Refining a minibinder against a Xenorhabdus tail fiber protein

The target was a tail fiber protein from Xenorhabdus, or possibly one domain of it. Its binding site combined hydrophobic strand residues, flanking loops and part of a helix.

Target sequence: MTITYKELRERKIKLDEKRIENMNRVREEALALIDKYTESLQLENESWDDYQGNQNSYVTTGILYDDGTFRKCDINSVTIDDYSTISFFISTVIDDSPRGGSFIPVGVTLWIGDDDRTHVRIGEDSDGIKVINNNWDRVCFRLKDKVFIGISKTELTY

The starting design was a three-helix minibinder of 82 residues: SDKKIFKEDLKIIFKLIKKSKKIFRKRKFSVYDLIVLANATQKANLWQDVLDKNLAKDWSGFVKDGAKLIKKLKRLLKKLKQ

In silico complex, binder last:
């Protein structure tokens, strides 16, 4: 079989199309993860009222910087890297009293693997978790586990 | 009562100052250190807003003590960010 320049160009185009497809998919999958996590906590239509009367979400997304700054940001504004990987923090409020608002952010890294499936790495775990047939149970369990560890390690409760 | 709640808030701020001082002595921060600092920043900002809105003005002595603690916490956190 003789490979032509046309075939090489077509292979490059297909790879570029797959990369763009995966970039779109990782953002959609990150939104699905956030929804499934919120749902697994039975919080999908819940908010808490702060001392000013503002309603606040229990689950938010953002970036935890190495200087101790946590900045809330919409998942749609998070940069997807050259390998179609999105990285962000999911924050869970652990004190919903009006002057509370203590929170535990947990790192999330999400990508589409070579198996064309979603993979999620939670915190600094060495391995990712595969999402099969839209089943986020293992991911949600690990997120909750990291929140429990975070509560114990930070001792933010009073 | 509001006085009891204010006292509890001051205890929380004092705890956060102590935790921040311990983190300040480290050369490398864990993710849990960063979570503590992020929560300390949020608490300092919330309490400053309470003071600015005079939500505790009937407790002037406690307000002065609270303002001092919040200022100390903000100074510690600012040093970390430099």
């Amino acid at each position: 079989m003789t490979i032509t320049y046309k075939e090489l160009r077509e292979r490059k185009i297909k790879l570029d199309e797959k990369r763009i497809e995966n970039m779109n998919r990782v953002r959609e999958e990150a939104l699905a993860l956030i929804d499934k996590y919120t749902e697994s906590l039975q919080l999908e239509n819940e908010s808490w009222d702060d001392y000013q009367g503002n309603q606040n979400s229990y689950v938010t997304t953002g970036i935890l910087y190495d200087d101790g700054t946590f900045r809330k940001c919409d998942i749609n504004s998070v940069t997807i890297d050259d390998y179609s990987t999105i990285s962000f923090f999911i924050s869970t409020v652990i004190d919903d009293s009006p002057r509370g608002g203590s929170f535990i952010p947990v790192g999330v890294t999400l990508w589409i693997g070579d198996d064309d499936r979603t993979h999620v790495r939670i915190g600094e775990d060495s391995d990712g978790i595969k999402v099969i047939n839209n089943n986020w149970d293992r991911v949600c369990f690990r997120l909750k586990d990291k929140v429990f560890i975070g509560i114990s390690k930070t001792e933010l409760t009073y | 009562s509001d006085k009891k709640i204010f006292k509890e808030d001051l205890k929380i701020i004092f705890k956060l100052i102590k935790k921040s001082k311990k983190i300040f002595r480290k050369r490398k921060f864990s993710v849990y250190d960063l979570i503590v600092l992020a929560n300390a920043t949020q608490k300092a900002n919330l309490w400053q807003d309470v003071l600015d809105k005079n939500l505790a003005k009937d407790w002037s002595g406690f307000v002065k003590d609270g303002a001092k603690l919040i200022k100390k916490l903000k100074r510690l956190l600012k040093k970390l960010k430099q």

All structures and binding effects described here were computed, and none was measured.

In the starting model, binder helix 2 lay across the site, running from target I149 and T154 past target F103 to target Y51. Binder helix 1 reached target T154, E155 and Y158. Each step made changes to the best binder so far, called the reference, and was judged against it.

The first step, K19H with K53S, was predicted to be unfavorable for binding. In helix 1, binder K19 had formed a hydrogen bond to the backbone of target T154 and a salt bridge with target E155, whereas the shorter histidine only grazed T154. Serine at binder position 53 gave up a marginal contact with target Q52, and binder D49 and L55 also lost contacts. The missing lysine interactions were a plausible cause, although neither change was tested separately.

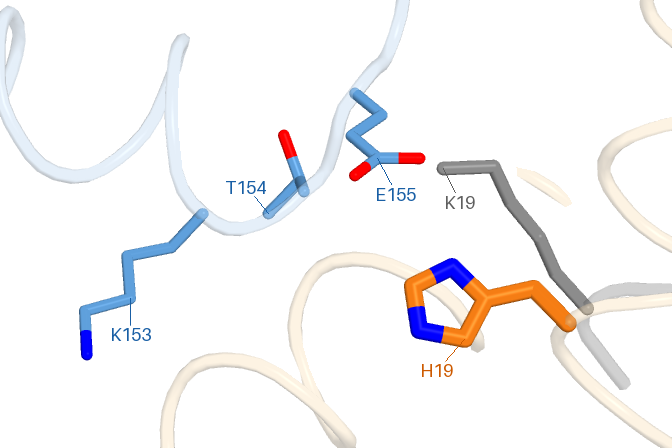
Binder change K19H beside target K153, T154 and E155, with the old side chain in gray, the new one in orange and target residues in blue. Each close-up shows one of several predicted models, with close polar atoms joined by dashes; the text counts only contacts that most of the models share.

For L34K with L37T, the computation gave much weaker binding. In helix 2, binder L34 had rested against target L64, D66 and G68, while binder L37 brushed target G68. The variant could not be placed reliably on the target, so there were no new contacts to interpret. Threonine favors helices less than leucine does, which may have contributed.

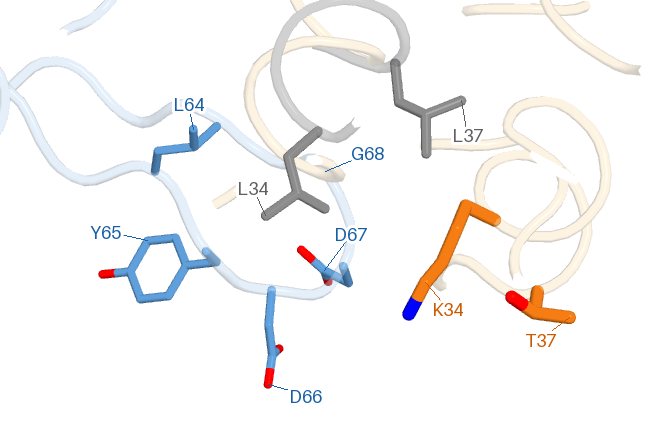
L34K and L37T, overlaid on the earlier design's pose, near target L64, Y65, D66, D67 and G68.

The variant carrying I12W and Q42L was expected to bind far less tightly than the reference. Binder I12, in helix 1, had touched target Y158. Binder Q42, in helix 2, had hydrogen-bonded to the backbone of target G101 and leaned on target F103. No dependable model of the new complex emerged. Leucine's side chain cannot form that hydrogen bond, and tryptophan needs much more room than isoleucine, so either could have been responsible.

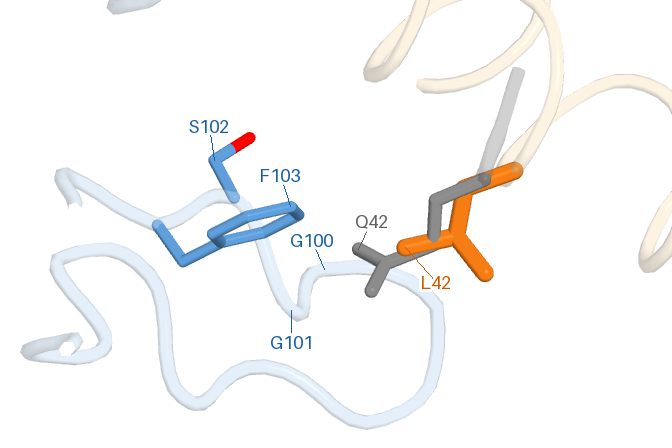
Q42L, overlaid on the earlier design's pose, near target G100, G101, S102 and F103.

The predicted verdict on L16I with K43R was that the pair was inconsequential. Binder position 16 lost only a faint contact with target L156. Arginine at binder position 43 preserved the hydrogen bond to the backbone of target R99 and added one to target S102. The extra bond brought no evident net gain, and the starting design remained the reference.

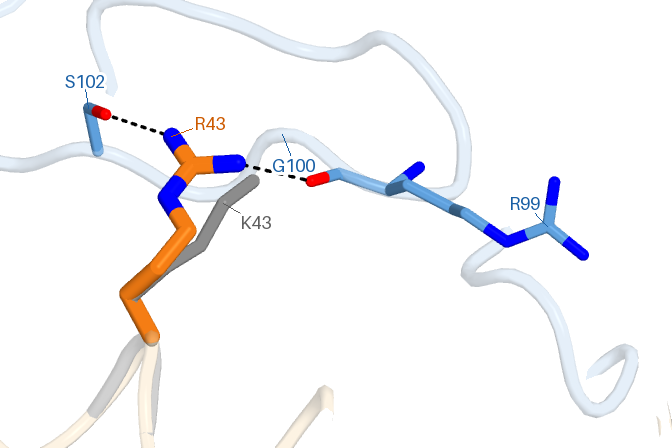
K43R beside target R99, G100 and S102.

Swapping in L34K and G61P gave a stronger predicted binder. Lysine at binder position 34 retained the packing against target L64, D66 and G68 and added a salt bridge with D66, as suits a long hydrocarbon chain with a positive tip. Binder position 61, in helix 3, had no lasting target contact before or after, while binder K15 gained a hydrogen bond to the backbone of target E155. The salt bridge was an attractive but unproven explanation, and the earlier setback with L34K now seemed to involve L37T. Both changes were carried forward.

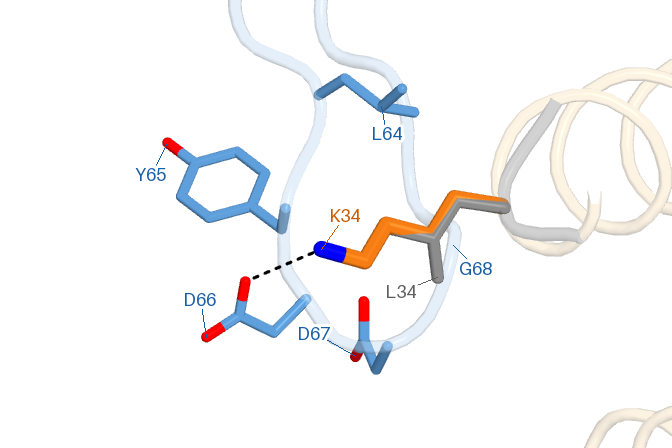
L34K beside target L64, Y65, D66, D67 and G68.

K34F with I35F was modelled as highly unfavorable for binding. Binder F34 touched only target D66, giving up the salt bridge and the other packing. Binder F35 kept the isoleucine's contacts with target I104, P105 and T154 and also reached target L64. The lost charge, or the bulk of two adjacent rings, may have outweighed that addition.

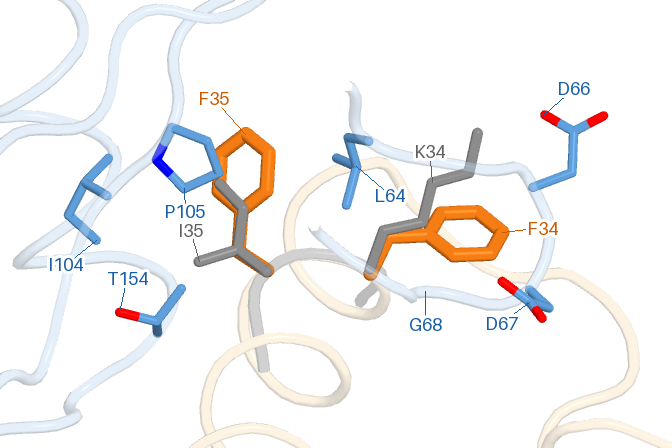
K34F and I35F among target L64, D66, G68, I104, P105 and T154.

Tighter binding was computed for F24M with Q42H. Where the glutamine had bonded to the backbone of target G101, binder H42 bonded to those of both G100 and G101, and it lay against target G101 and F103. A polar ring seemed well suited to a glycine loop beside an aromatic residue. Binder position 24, in helix 1, stayed clear of the target, although an indirect contribution remained possible. Both changes entered the reference.

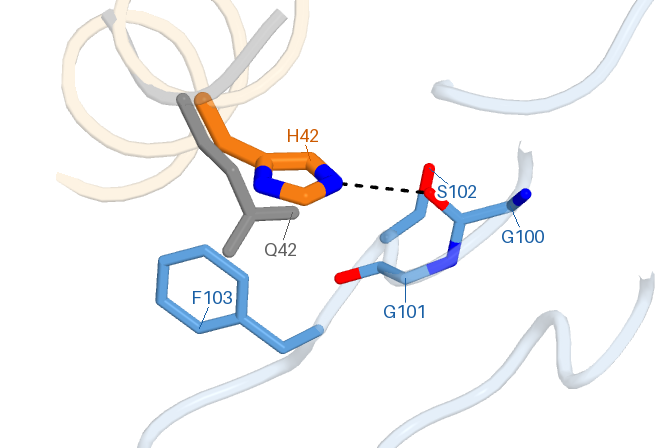
Q42H beside target G100, G101, S102 and F103.

Taken alone, L37I was expected to bind about as tightly as the reference. Both isomers sat against target G68, and although binder H42 lost contact with target F103, the site appeared to accept either hydrophobic shape. Leucine was retained.

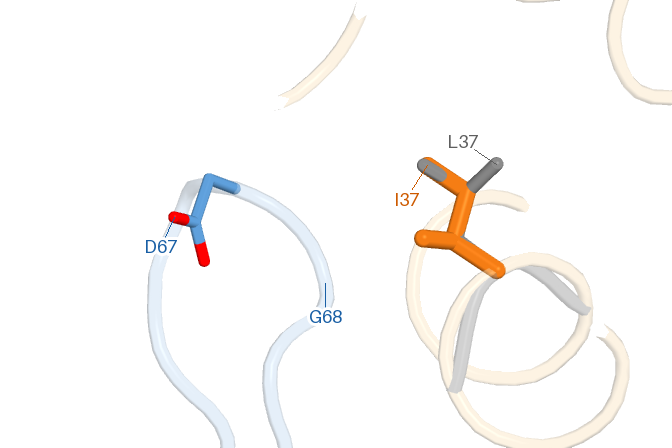
L37I beside target D67 and G68.

K34T with L80R was judged inconsequential for predicted binding and was not kept. Binder T34 maintained the packing on target L64, D66 and G68 without the salt bridge. In helix 3, binder R80 settled against target D67, which the leucine had scarcely reached. Either the salt bridge was dispensable or the arginine compensated for it.

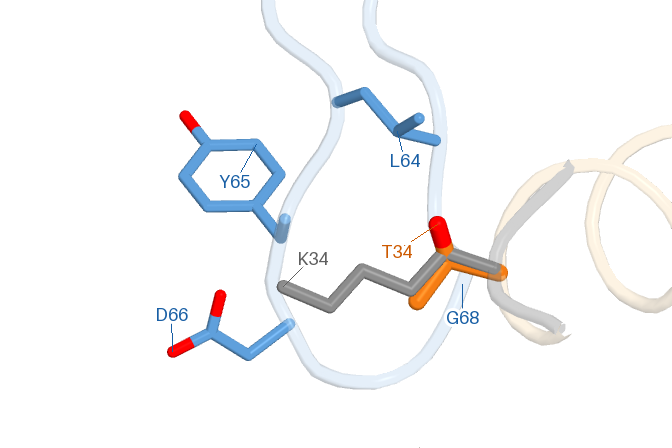
K34T beside target L64, Y65, D66 and G68.

Introducing H42Y left an equally good binder in the prediction. Tyrosine kept the hydrogen bond to the backbone of target G100 and the packing on target G101 and F103, but lost the bond to G101. Binder K19 and K43 gained hydrogen bonds to the target backbone. A second polar ring thus seemed acceptable here, although histidine stayed in the reference.

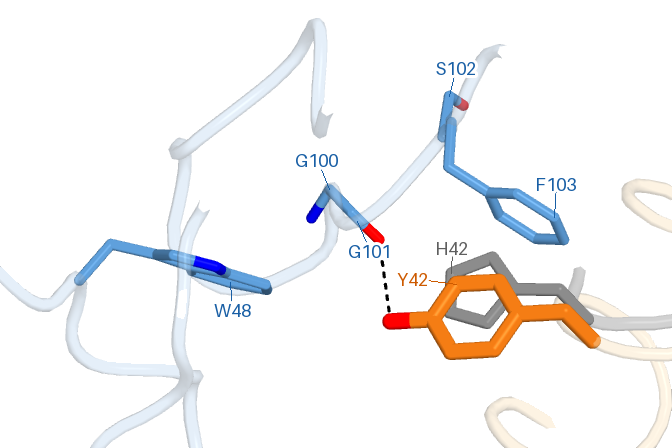
H42Y among target W48, G100, G101, S102 and F103.

I35A with L46F was unfavorable for predicted binding. Binder A35 still reached target P105 but no longer I104 or T154. Farther along helix 2, binder F46 kept the leucine's contact with target R99 and lost that with target Y51, to which binder D49 also ceased to bond. Poorer packing at either position could have explained the decline.

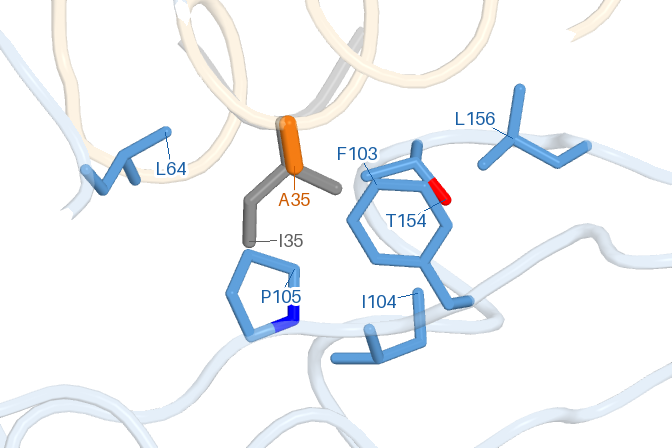
I35A among target L64, F103, I104, P105, T154 and L156.

The calculation for A38N with L55Y indicated much weaker binding. Binder A38 had sat against target F103, with its own backbone hydrogen-bonded to that of target G68. Asparagine still contacted both, but its binder neighbors L37 and N39 lost packing, suggesting that it crowded a close approach. In a binder loop, Y55 also lost the leucine's contact with target Y51, so the blame could not be assigned to one change.

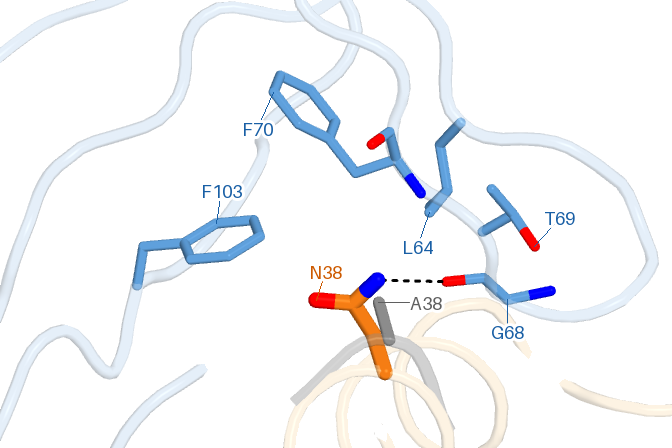
A38N among target L64, G68, T69, F70 and F103.

The K19N and L37R variant was predicted to bind far less tightly than the reference. Binder N19 lost the lysine's hydrogen bond to the backbone of target T154. Binder R37 stayed against target G68 and even added a bond to the backbone of target D67. These contacts hardly explained so large a decline, although both polar replacements of binder L37 had now appeared in poor variants.

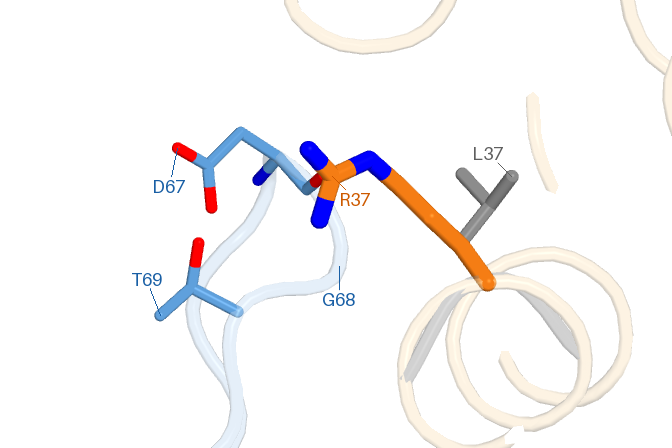
L37R beside target D67, G68 and T69.

For K4E, the computed verdict was strongly beneficial. Neither residue at this helix 1 position made a persistent target contact, yet the binder shifted on the target. Binder K21 gained a hydrogen bond to target T69, and binder M24 and R25 met target D67. Meanwhile, binder I5, I12 and K15 lost interactions with target R99, Y158 and E155, respectively. Glutamate near the start of a helix can stabilize it, and it may also have eased repulsion in this lysine-rich segment, but the contacts did not establish a cause. The variant became the reference.

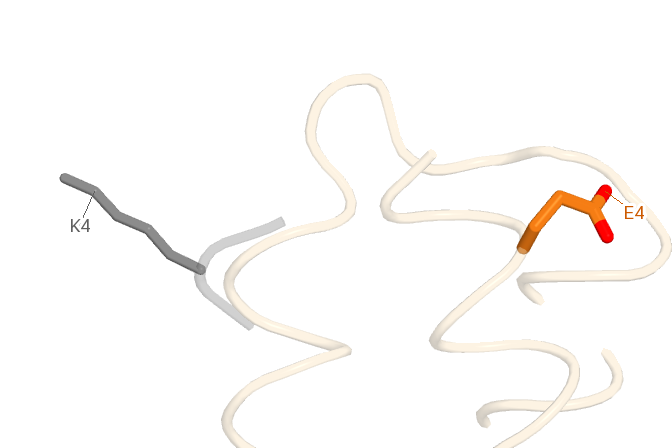
K4E, with the old binder overlaid on the new pose and no target residue near enough to be drawn.

Swapping in Y32E made the design a far weaker predicted binder. In helix 2, binder Y32 had spread over target I149, G150, K153, T154 and Y158, whereas glutamate touched only K153. The binder shifted again, losing the new contacts of its K21, M24 and R25. This single change suggested that the patch needed a broad packing surface, which a carboxylate could not supply even beside a lysine.

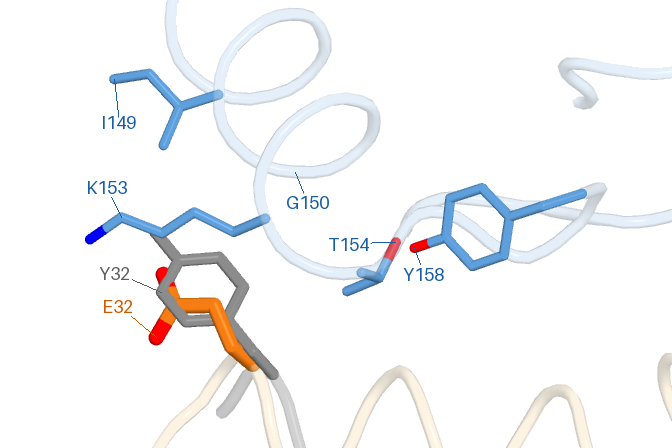
Y32E among target I149, G150, K153, T154 and Y158.

M24L with T41V was predicted to be neutral for binding and was set aside. Leucine at binder position 24 met target D67 as methionine had, and binder position 41 remained off the interface. Elsewhere, binder H42 gained a hydrogen bond to the backbone of target G100 while binder K34 and I35 lost some packing, effects that may have cancelled.

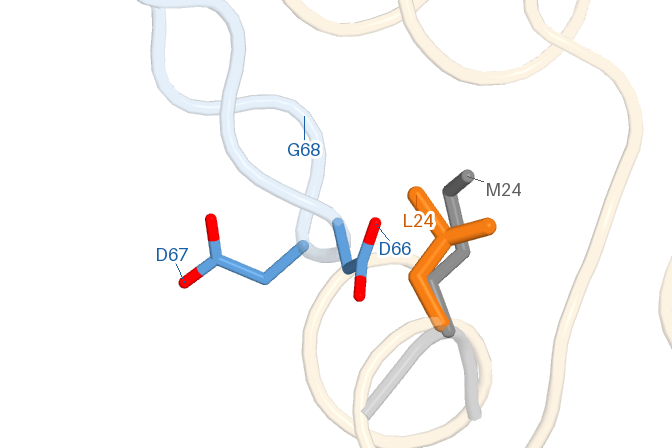
M24L beside target D66, D67 and G68.

Essentially unaltered binding was computed for K19E with I35A, and the reference stood. Binder position 19 had no stable target contact in this pose, as either lysine or glutamate. Binder A35 again kept target P105 while losing I104 and T154. The earlier decline with I35A might therefore have come from L46F, or from a greater need for isoleucine in the earlier pose.

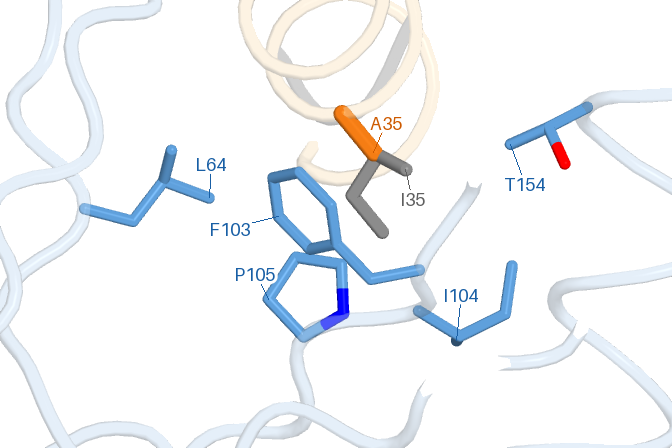
I35A among target L64, F103, I104, P105 and T154.

The best design overall carried K4E, F24M, L34K, Q42H and G61P. It was predicted to bind far better than the starting design, with a confidently modelled interface.

Final sequence: SDKEIFKEDLKIIFKLIKKSKKIMRKRKFSVYDKIVLANATHKANLWQDVLDKNLAKDWSPFVKDGAKLIKKLKRLLKKLKQ

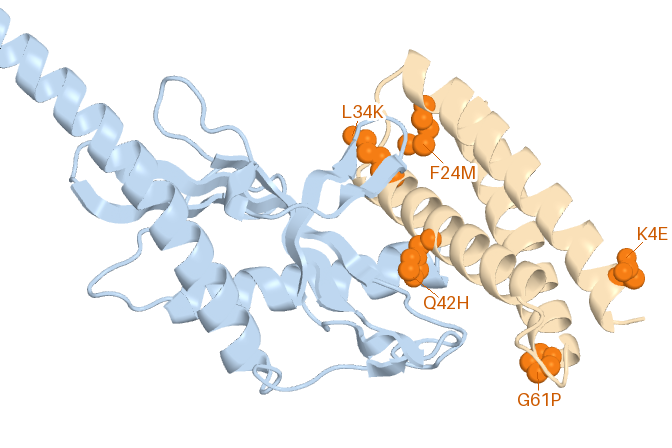
The whole final complex, with the target in pale blue, the binder in pale orange and side chains that differ from the start as orange spheres.

Taken together, the predictions favored an interface built on binder helix 2. The clearest preference was for tyrosine over glutamate at binder position 32, against the target helix around I149 to T154. Binder position 42 suited a ring able to hydrogen-bond, histidine or tyrosine, beside target G100, G101 and F103. Near target D66 and G68, the favored binders had lysine or threonine at 34, leucine or isoleucine at 37 and a small alanine at 38. Away from the interface, glutamate was strongly preferred to lysine at binder position 4. In the resulting pose, binder R25 and K28 paired with target D67 and D66, binder D65 and K72 paired with target R99 and E155, and helix 3 also packed on target Y158.

The predictions argued against Y32E and, less certainly because the changes came in pairs, against phenylalanines at both binder positions 34 and 35, polar residues at 37, a larger residue at 38, leucine at 42, and aromatic replacements at 46 or 55 that gave up contact with target Y51. They favored preserving the fit of helix 2, since an added hydrogen bond did not reliably improve predicted binding.